# A nanobody against a type-4 uracil-DNA glycosylase

The starting design is a 117-residue nanobody set against a patch of helices and loops on a type-4 uracil-DNA glycosylase from Actinomycetota. None of the binders described here has been made or assayed; structures and binding effects alike are computed.

Target sequence: MDAAERAAALGAYALEASGCERCGLAATRTRVVYGSGPSAARLMLVGESPGFHEDREGTPFAGRPRELLERLLAGIGMGLDEVYLATVLKCRVPASREPLPEEWGACEPYLYRQLELVRPVVVATLGSFATTLLSGRALGITRAHGQEVEVTLGGRRVLLYPLFHPAAALYTPTMLEVLERDVARLPALLGGDERAPLESAPVAVAPDVRRTPQPVQLGLF

Starting nanobody: EVQLVESGGGLVQPGRSLTLSCAASGSILDYIYLGWYRQAPGKQRELVAAITRFAINYADSVKGRFTISRDNAKNSIYLQMNSLRPEDTALYYCARVGFRDLDRLYWGQGTQVTVSS

A model of the two together, with the target as the first chain:
């Protein structure tokens, strides 16, 4: 699938997602927040879920956290218009509760497809939830931030890079310094201008099924 | 509260295989992260393999030899261990994170794997 076809597919999925009723969040959201940014972005940022302002505005990041993110990226010579922005959940979770397993389970296909189509070099996760989910590591963000790890996402090897969520740094100077330092590493991780992706060869995402016996196969549910 | 019960350990010769099972007393779908850890005598507990809905993570020492899998209908996860070595001798624990406490691990009593001729 070439770049134009991937861009068209992202647009088609965004339209399909706008009417999604796969989980109970459809009853309480204002609108689906699918994601935004270039279909060929080298950097993809992944947060947990839309908040109140994101839900109202239809954007993956809004308000002061978005403003801080813009400043951090500007500090490394990037604009938000160069980055693909997404969240694990596409619909607002009601205030004062955590997402339910059936909610993120029903919603995960959208993020997986975005990863397949965008083909980022670096996936920066914002906060503990996205980091744990996408990395397969139980290191919480306090221990994981600023430490890149190679993972397979969307059928491709990518460099996953955990970051504190910008909201955590809005009013905490020491946290802001940490986030600035971590973001400053992104250009090196991206490999500079015109570099090929870190890995272009096919990569298996499922457990190695060639080793038998396997107690569980994908798709047997 | 979901309980985790490991089984399938035992004494095996080097080069042989074992399958460990971990049965949960409730739904494992409630947990974003599930995994296997091990603790050899005199060492700290270390990650062996972990699985989320997006990713599988293996310790370098077991890549290519061990495979983690899950069966949501049976509320179970498995560890297929091939080409076992004496260094794999340890007490193996099934683990989960909390629903709200993603950087704290909860695990069962463990099952002993001993690889010896």
């Amino acid at each position: 699938m070439d770049a134009a076809e991937r861009a068209a597919a992202l647009g088609a999925y965004a339209l399909e997602a706008s009417g999604c009723e796969r989980c109970g969040l459809a009853a309480t959201r204002t609108r689906v927040v699918y994601g935004s940014g270039p279909s060929a972005a080298r950097l993809m940022l992944v947060g947990e879920s839309p908040g109140f302002h994101e839900d109202r505005e239809g954007t993956p990041f809004a308000g002061r956290p978005r403003e801080l993110l813009e400043r951090l990226l500007a500090g490394i010579g990037m604009g938000l218009d160069e980055v693909y922005l997404a969240t694990v959940l596409k619909c607002r979770v009601p205030a004062s509760r955590e997402p339910l397993p059936e909610e993120w389970g029903a919603c995960e296909p959208y993020l997986y497809r975005q990863l397949e189509l965008v083909r980022p070099v670096v996936v920066a996760t914002l906060g503990s939830f996205a980091t744990t989910l996408l990395s397969g590591r139980a290191l919480g963000i306090t221990r994981a931030h600023g430490q890149e790890v190679e993972v397979t996402l969307g059928g491709r090897r990518v460099l996953l890079y955990p970051l504190f969520h910008p909201a955590a740094a809005l009013y905490t100077p020491t946290m802001l310094e940490v986030l600035e330092r971590d973001v400053a590493r992104l250009p090196a991780l991206l490999g500079g201008d015109e570099r090929a992706p870190l890995e272009s060869a096919p990569v298996a995402v499922a457990p190695d099924v060639r080793r038998t016996p396997q107690p569980v196969q994908l798709g047997l549910f | 509260e979901v309980q985790l019960v490991e089984s399938g350990g035992g004494l095996v010769q080097p080069g042989r295989s074992l399958t460990l099972s971990c049965a949960a007393s409730g739904s494992i779908l409630d947990y974003i992260y599930l995994g296997w850890y091990r603790q050899a005598p005199g060492k700290q507990r270390e990650l062996v393999a972990a699985i989320t809905r997006f990713a599988i993570n293996y310790a370098d020492s077991v890549k290519g030899r061990f495979t983690i899998s899950r069966d949501n209908a049976k509320n179970s996860i498995y560890l297929q261990m091939n080409s076992l070595r004496p260094e794999d001798t340890a007490l193996y624990y099934c683990a989960r994170v909390g629903f709200r406490d993603l950087d704290r691990l909860y695990w069962g009593q463990g099952t002993q794997v001993t690889v010896s001729s």

Numbering runs sequentially along each chain, not by an antibody scheme. In CDR1, binder I32 lies against target W104, F129, T132 and L133, while binder Y33 covers the adjoining loop. In CDR2, binder F54 meets a largely hydrophobic surface around target Y112 and L134, binder R53 forms a salt bridge with target E108, and binder T52 and N57 hydrogen-bond to the target backbone at L133 and G136, respectively. CDR3 touches the target through F99, L102 and D103.

## 1. L29A and R100S

With L29A and R100S in place, the binder is predicted to fall far short of the starting design. Binder L29 only grazes target P101 and W104, and binder R100 only grazes target E98, yet the variant cannot be placed reliably. Such light contacts do not explain the loss, and neither substitution can be blamed individually.

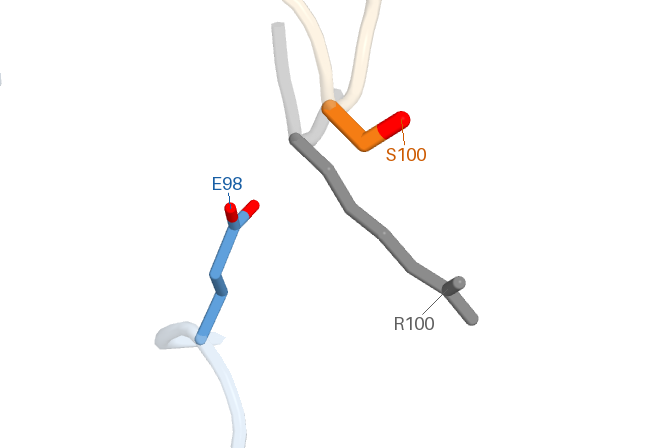
R100S is shown near target E98, with the old side chain gray, the new one orange and the target blue. In every panel, a dashed line is a polar contact in that particular model; a bond that most other predictions lack is treated as absent in the text.

## 2. F54E

F54E, placed in the starting design, shifts predicted binding sharply for the worse. The phenylalanine rests against target E108, L111, Y112, L133 and L134, whereas the glutamate variant has no dependable pose. A carboxylate is probably costly to bury among leucines, particularly beside the like charge of E108.

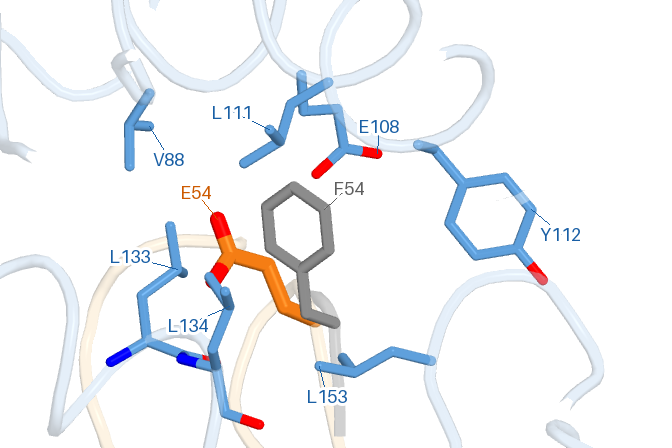
The F54E variant is laid onto the earlier pose, among target residues including E108, L111, Y112 and L134.

## 3. F54L

In complex with the target, the F54L variant is modelled to bind less favorably than the starting design. No trustworthy placement emerges, although the penalty is smaller than with glutamate. Leucine keeps the hydrophobic character but, in this background, may fail to replace the ring's packing.

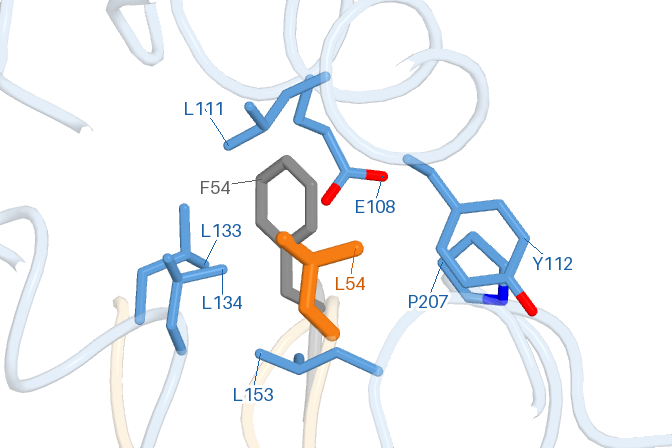
F54L is shown with target residues including E108, L111, Y112, L133 and L134.

## 4. Y33L and F54L

With Y33L and F54L together, the binder is predicted to outbind the starting design. Binder L33 keeps the tyrosine's target partners, T132, G136, R137 and A138. In a shifted pose, binder L54 meets target Y112, L133 and L134, and binder A55 gains contact with target L134.

Only Y33L separates this variant from the preceding one, so it accounts for the recovery when position 54 is leucine. The smaller side chain may let CDR2 settle differently. This variant becomes the current lead.

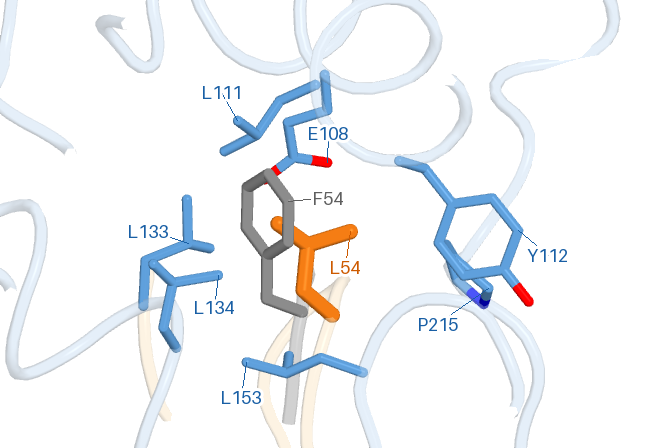
F54L in the double variant is shown with target residues including Y112, L133 and L134.

## 5. L29A and L54F

Introducing L29A and L54F into the current lead moves computed binding unfavorably. The pose changes, and of binder L29's faint contacts with target P101, W104 and L218, alanine keeps only W104. The restored phenylalanine adds target E108, L111, L115 and L153 to the leucine's partners. A broader footprint thus does not guarantee improvement, though either substitution could be responsible.

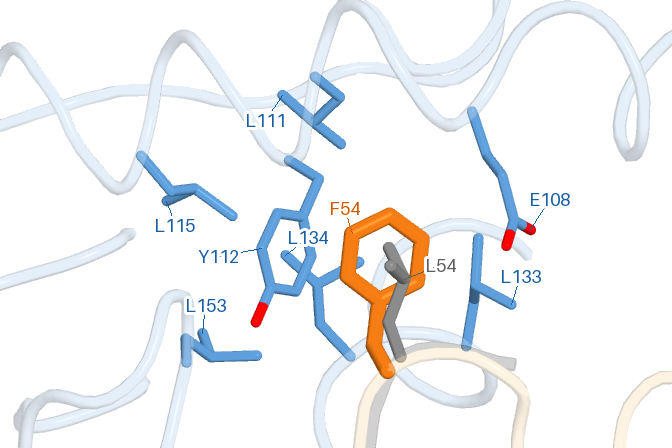
L54F is shown with target E108, L111, Y112, L115, L133, L134 and L153.

## 6. D30G

In simulation, the D30G variant is predicted to bind less favorably than the current lead. Binder D30 rests on target P101, while glycine merely brushes target P101 and W104 in an altered pose. Lost packing or a more flexible CDR1 may explain the cost.

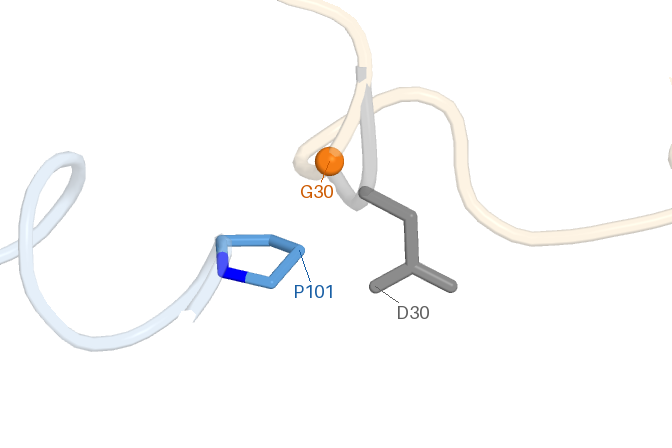
D30G is shown beside target P101.

## 7. L29M and R53H

Carrying L29M and R53H, the binder is expected to underperform the current lead. The pose moves, and binder M29 remains peripheral, near target P101 and W104. Binder H53 still contacts target W104 and E108, but loses G105 and replaces the E108 salt bridge with a hydrogen bond. Histidine is shorter than arginine and mostly neutral, but its effect cannot be separated from the methionine's.

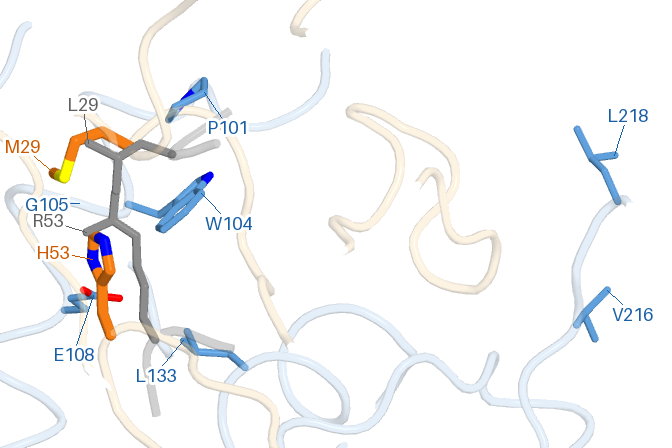
R53H and L29M are shown with target residues including P101, W104, G105 and E108.

## 8. L29I

L29I, placed in the current lead, causes a large unfavorable shift in predicted binding. The binder repositions, and the leucine's slight contacts with target P101, W104 and L218 give way to nothing persistent. These contacts seem too small to explain the result; branching next to the backbone may instead disturb the shape of CDR1.

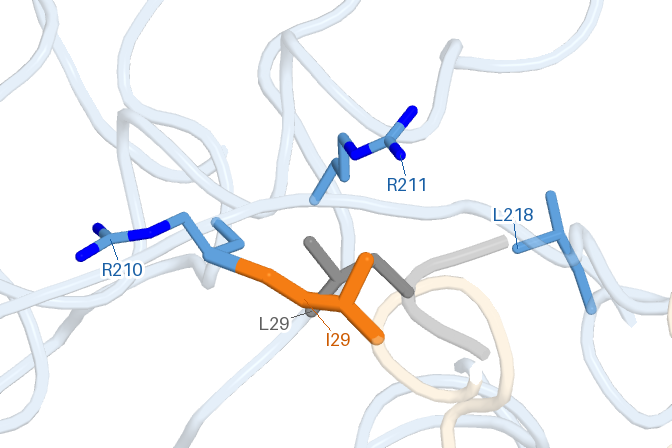
L29I is shown with target R210, R211 and L218.

## 9. I56K and N57W

The variant combining I56K and N57W is modelled to bind far less favorably than the current lead. Binder I56 scarcely reaches target P207, but binder N57 lies against target G136 and hydrogen-bonds to its backbone. The variant has no well-defined pose. A bulky indole probably cannot reproduce that close polar fit, although the lysine may also contribute.

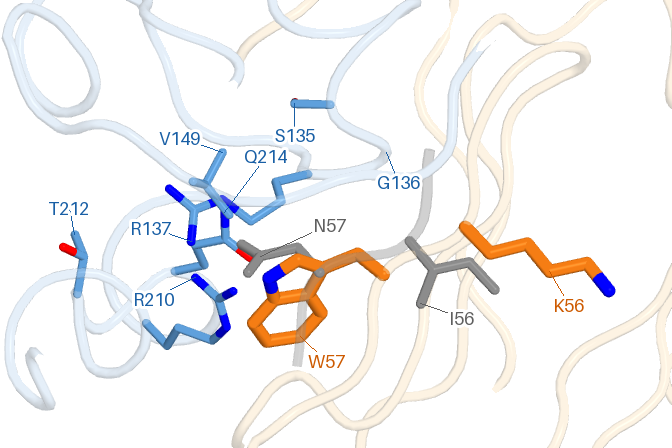
N57W and I56K are shown with target residues including S135, G136 and R137.

## 10. Y31F and R53N

With Y31F and R53N in place, the binder is predicted to roughly match the current lead. As the pose adjusts, binder position 31 loses its glancing contact with target W104, and binder D30 leaves target P101. Binder N53 gives up target W104 and G105 but holds E108 through a hydrogen bond. The salt bridge therefore seems dispensable, at least in this combination. Neither substitution is carried forward.

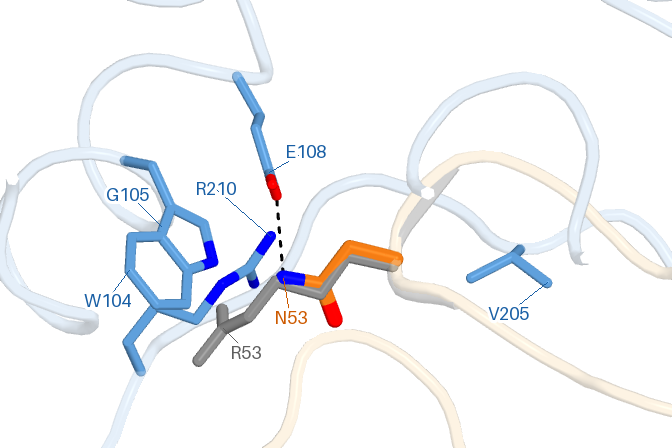
R53N is shown with the old binder laid onto the new pose, near target residues including W104, G105 and E108.

## 11. D30G and F99Y

Adding D30G and F99Y to the current lead shifts computed binding favorably. Binder G30 only skims target P101. Binder position 99 moves from that proline to target W104 and F129, where tyrosine has aromatic partners. In the new pose, binder I32 loses target W104 and binder D103 loses target G140.

Because D30G alone is unfavorable in the same background, the gain points to F99Y, plausibly through this aromatic packing. Both substitutions enter the current lead.

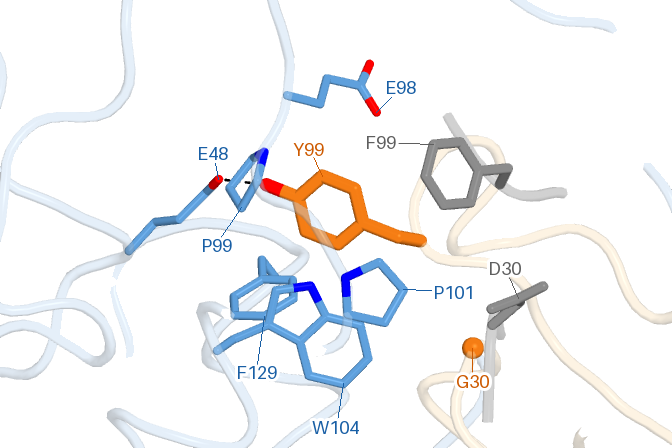
F99Y and D30G are shown with target E48, E98, P99, P101, W104 and F129.

## 12. I32V

In the simulated complex, the I32V variant is predicted to bind more favorably than the current lead. Valine retains target F129 and T132, releases L133 and regains W104. The pose also changes, bringing binder Y99 against target E48 and binder L102 against target T132. Trimming a methyl group may allow CDR1 and CDR3 to seat more closely. I32V joins the current lead.

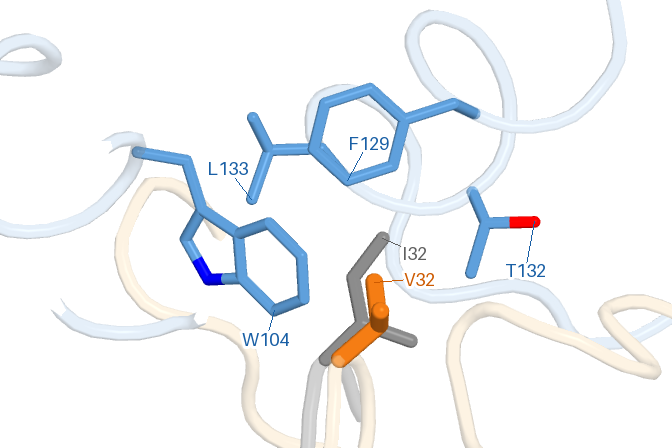
I32V is shown with target W104, F129, T132 and L133.

## 13. A50Y and N57K

With A50Y and N57K installed, the binder is predicted to lag far behind the current lead. Binder A50 lightly touches target G136, whose backbone hydrogen-bonds to binder N57; after the substitutions, no reliable pose remains. Larger side chains may crowd this loop and break the bond, though their separate effects are unresolved.

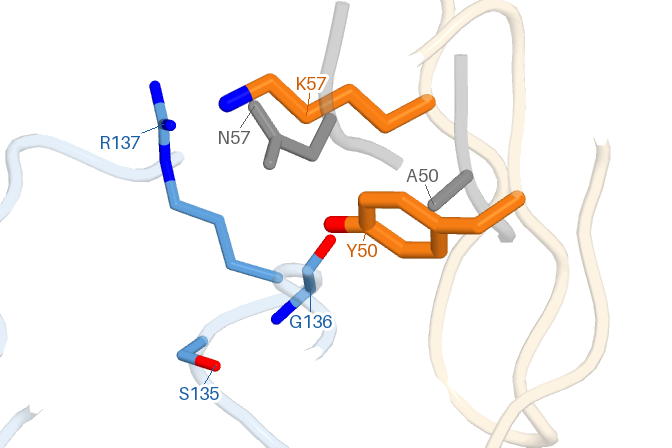
N57K and A50Y are shown with target S135, G136 and R137.

## 14. L54F and Y99P

L54F and Y99P, introduced together, make predicted binding much poorer than that of the current lead. Binder Y99 hydrogen-bonds to target E48 and also contacts target E98, P99, W104 and F129; proline sustains none of this. Binder F54 adds target L111 and L115, and in the altered pose binder V32 gains target L133 while binder A55 loses target L134. Removing the tyrosine's network is a likely cause, but it is not isolated here.

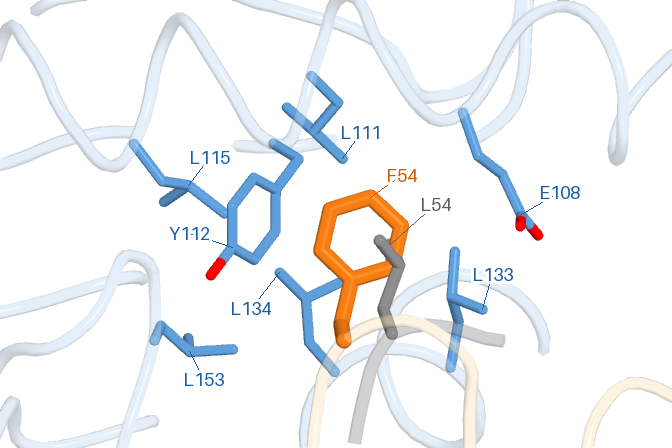
L54F is shown among target E108, L111, Y112, L115, L133, L134 and L153.

## 15. L33V and A55Y

The variant with L33V and A55Y is computed to bind far less favorably than the current lead. Binder V33 keeps target T132 and G136 but no longer reaches R137 or A138, while binder Y55 extends from target L134 to L153.

The pose shifts, and binder V32 trades target T132 for L133. Binder A50 and L54 gain packing against target G136 and P109, respectively, but binder T52 loses its backbone hydrogen bond to target L133 and binder R53 loses its packing against target E108. Together, the substitutions seem to pull CDR2 out of register.

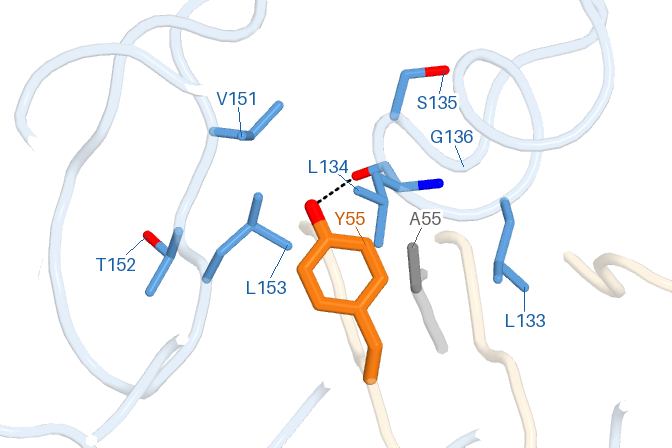
A55Y is shown with target residues including L133, L134 and L153.

## The final design and what the target favors

The best design overall is variant 12, which carries D30G, I32V, Y33L, F54L and F99Y. It is predicted to bind far better than the starting design, with a confidently modelled interface.

Final nanobody: EVQLVESGGGLVQPGRSLTLSCAASGSILGYVLLGWYRQAPGKQRELVAAITRLAINYADSVKGRFTISRDNAKNSIYLQMNSLRPEDTALYYCARVGYRDLDRLYWGQGTQVTVSS

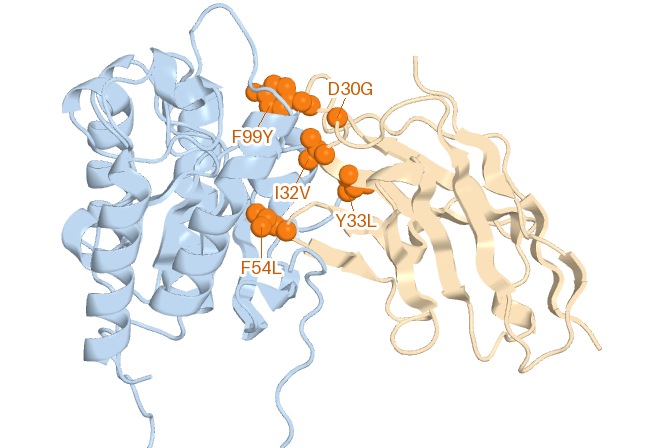
The final complex is shown with the target pale blue, the binder pale orange and the side chains that differ from the start as orange spheres.

The predictions favor moderately sized aliphatic side chains across the binder's face: valine at 32 against target W104, F129 and T132, leucine at 33 along target G136 to A138, and, in company with that leucine, another at 54 against target Y112, L133 and L134. They favor tyrosine at binder position 99, which combines aromatic packing with a hydrogen bond to target E48.

Compact polar side chains at binder T52 and N57 hold the target backbone, and binder R100 forms a salt bridge with target E98. Binder position 53 faces target E108 and appears able to do so without a positive charge.

The predictions disfavor glutamate at binder position 54 and isoleucine at 29, where every variant lacking leucine fares worse despite its slight contacts. On the weaker evidence of paired substitutions, they also discourage bulky residues at binder positions 50, 55 and 57, valine at 33 and proline at 99.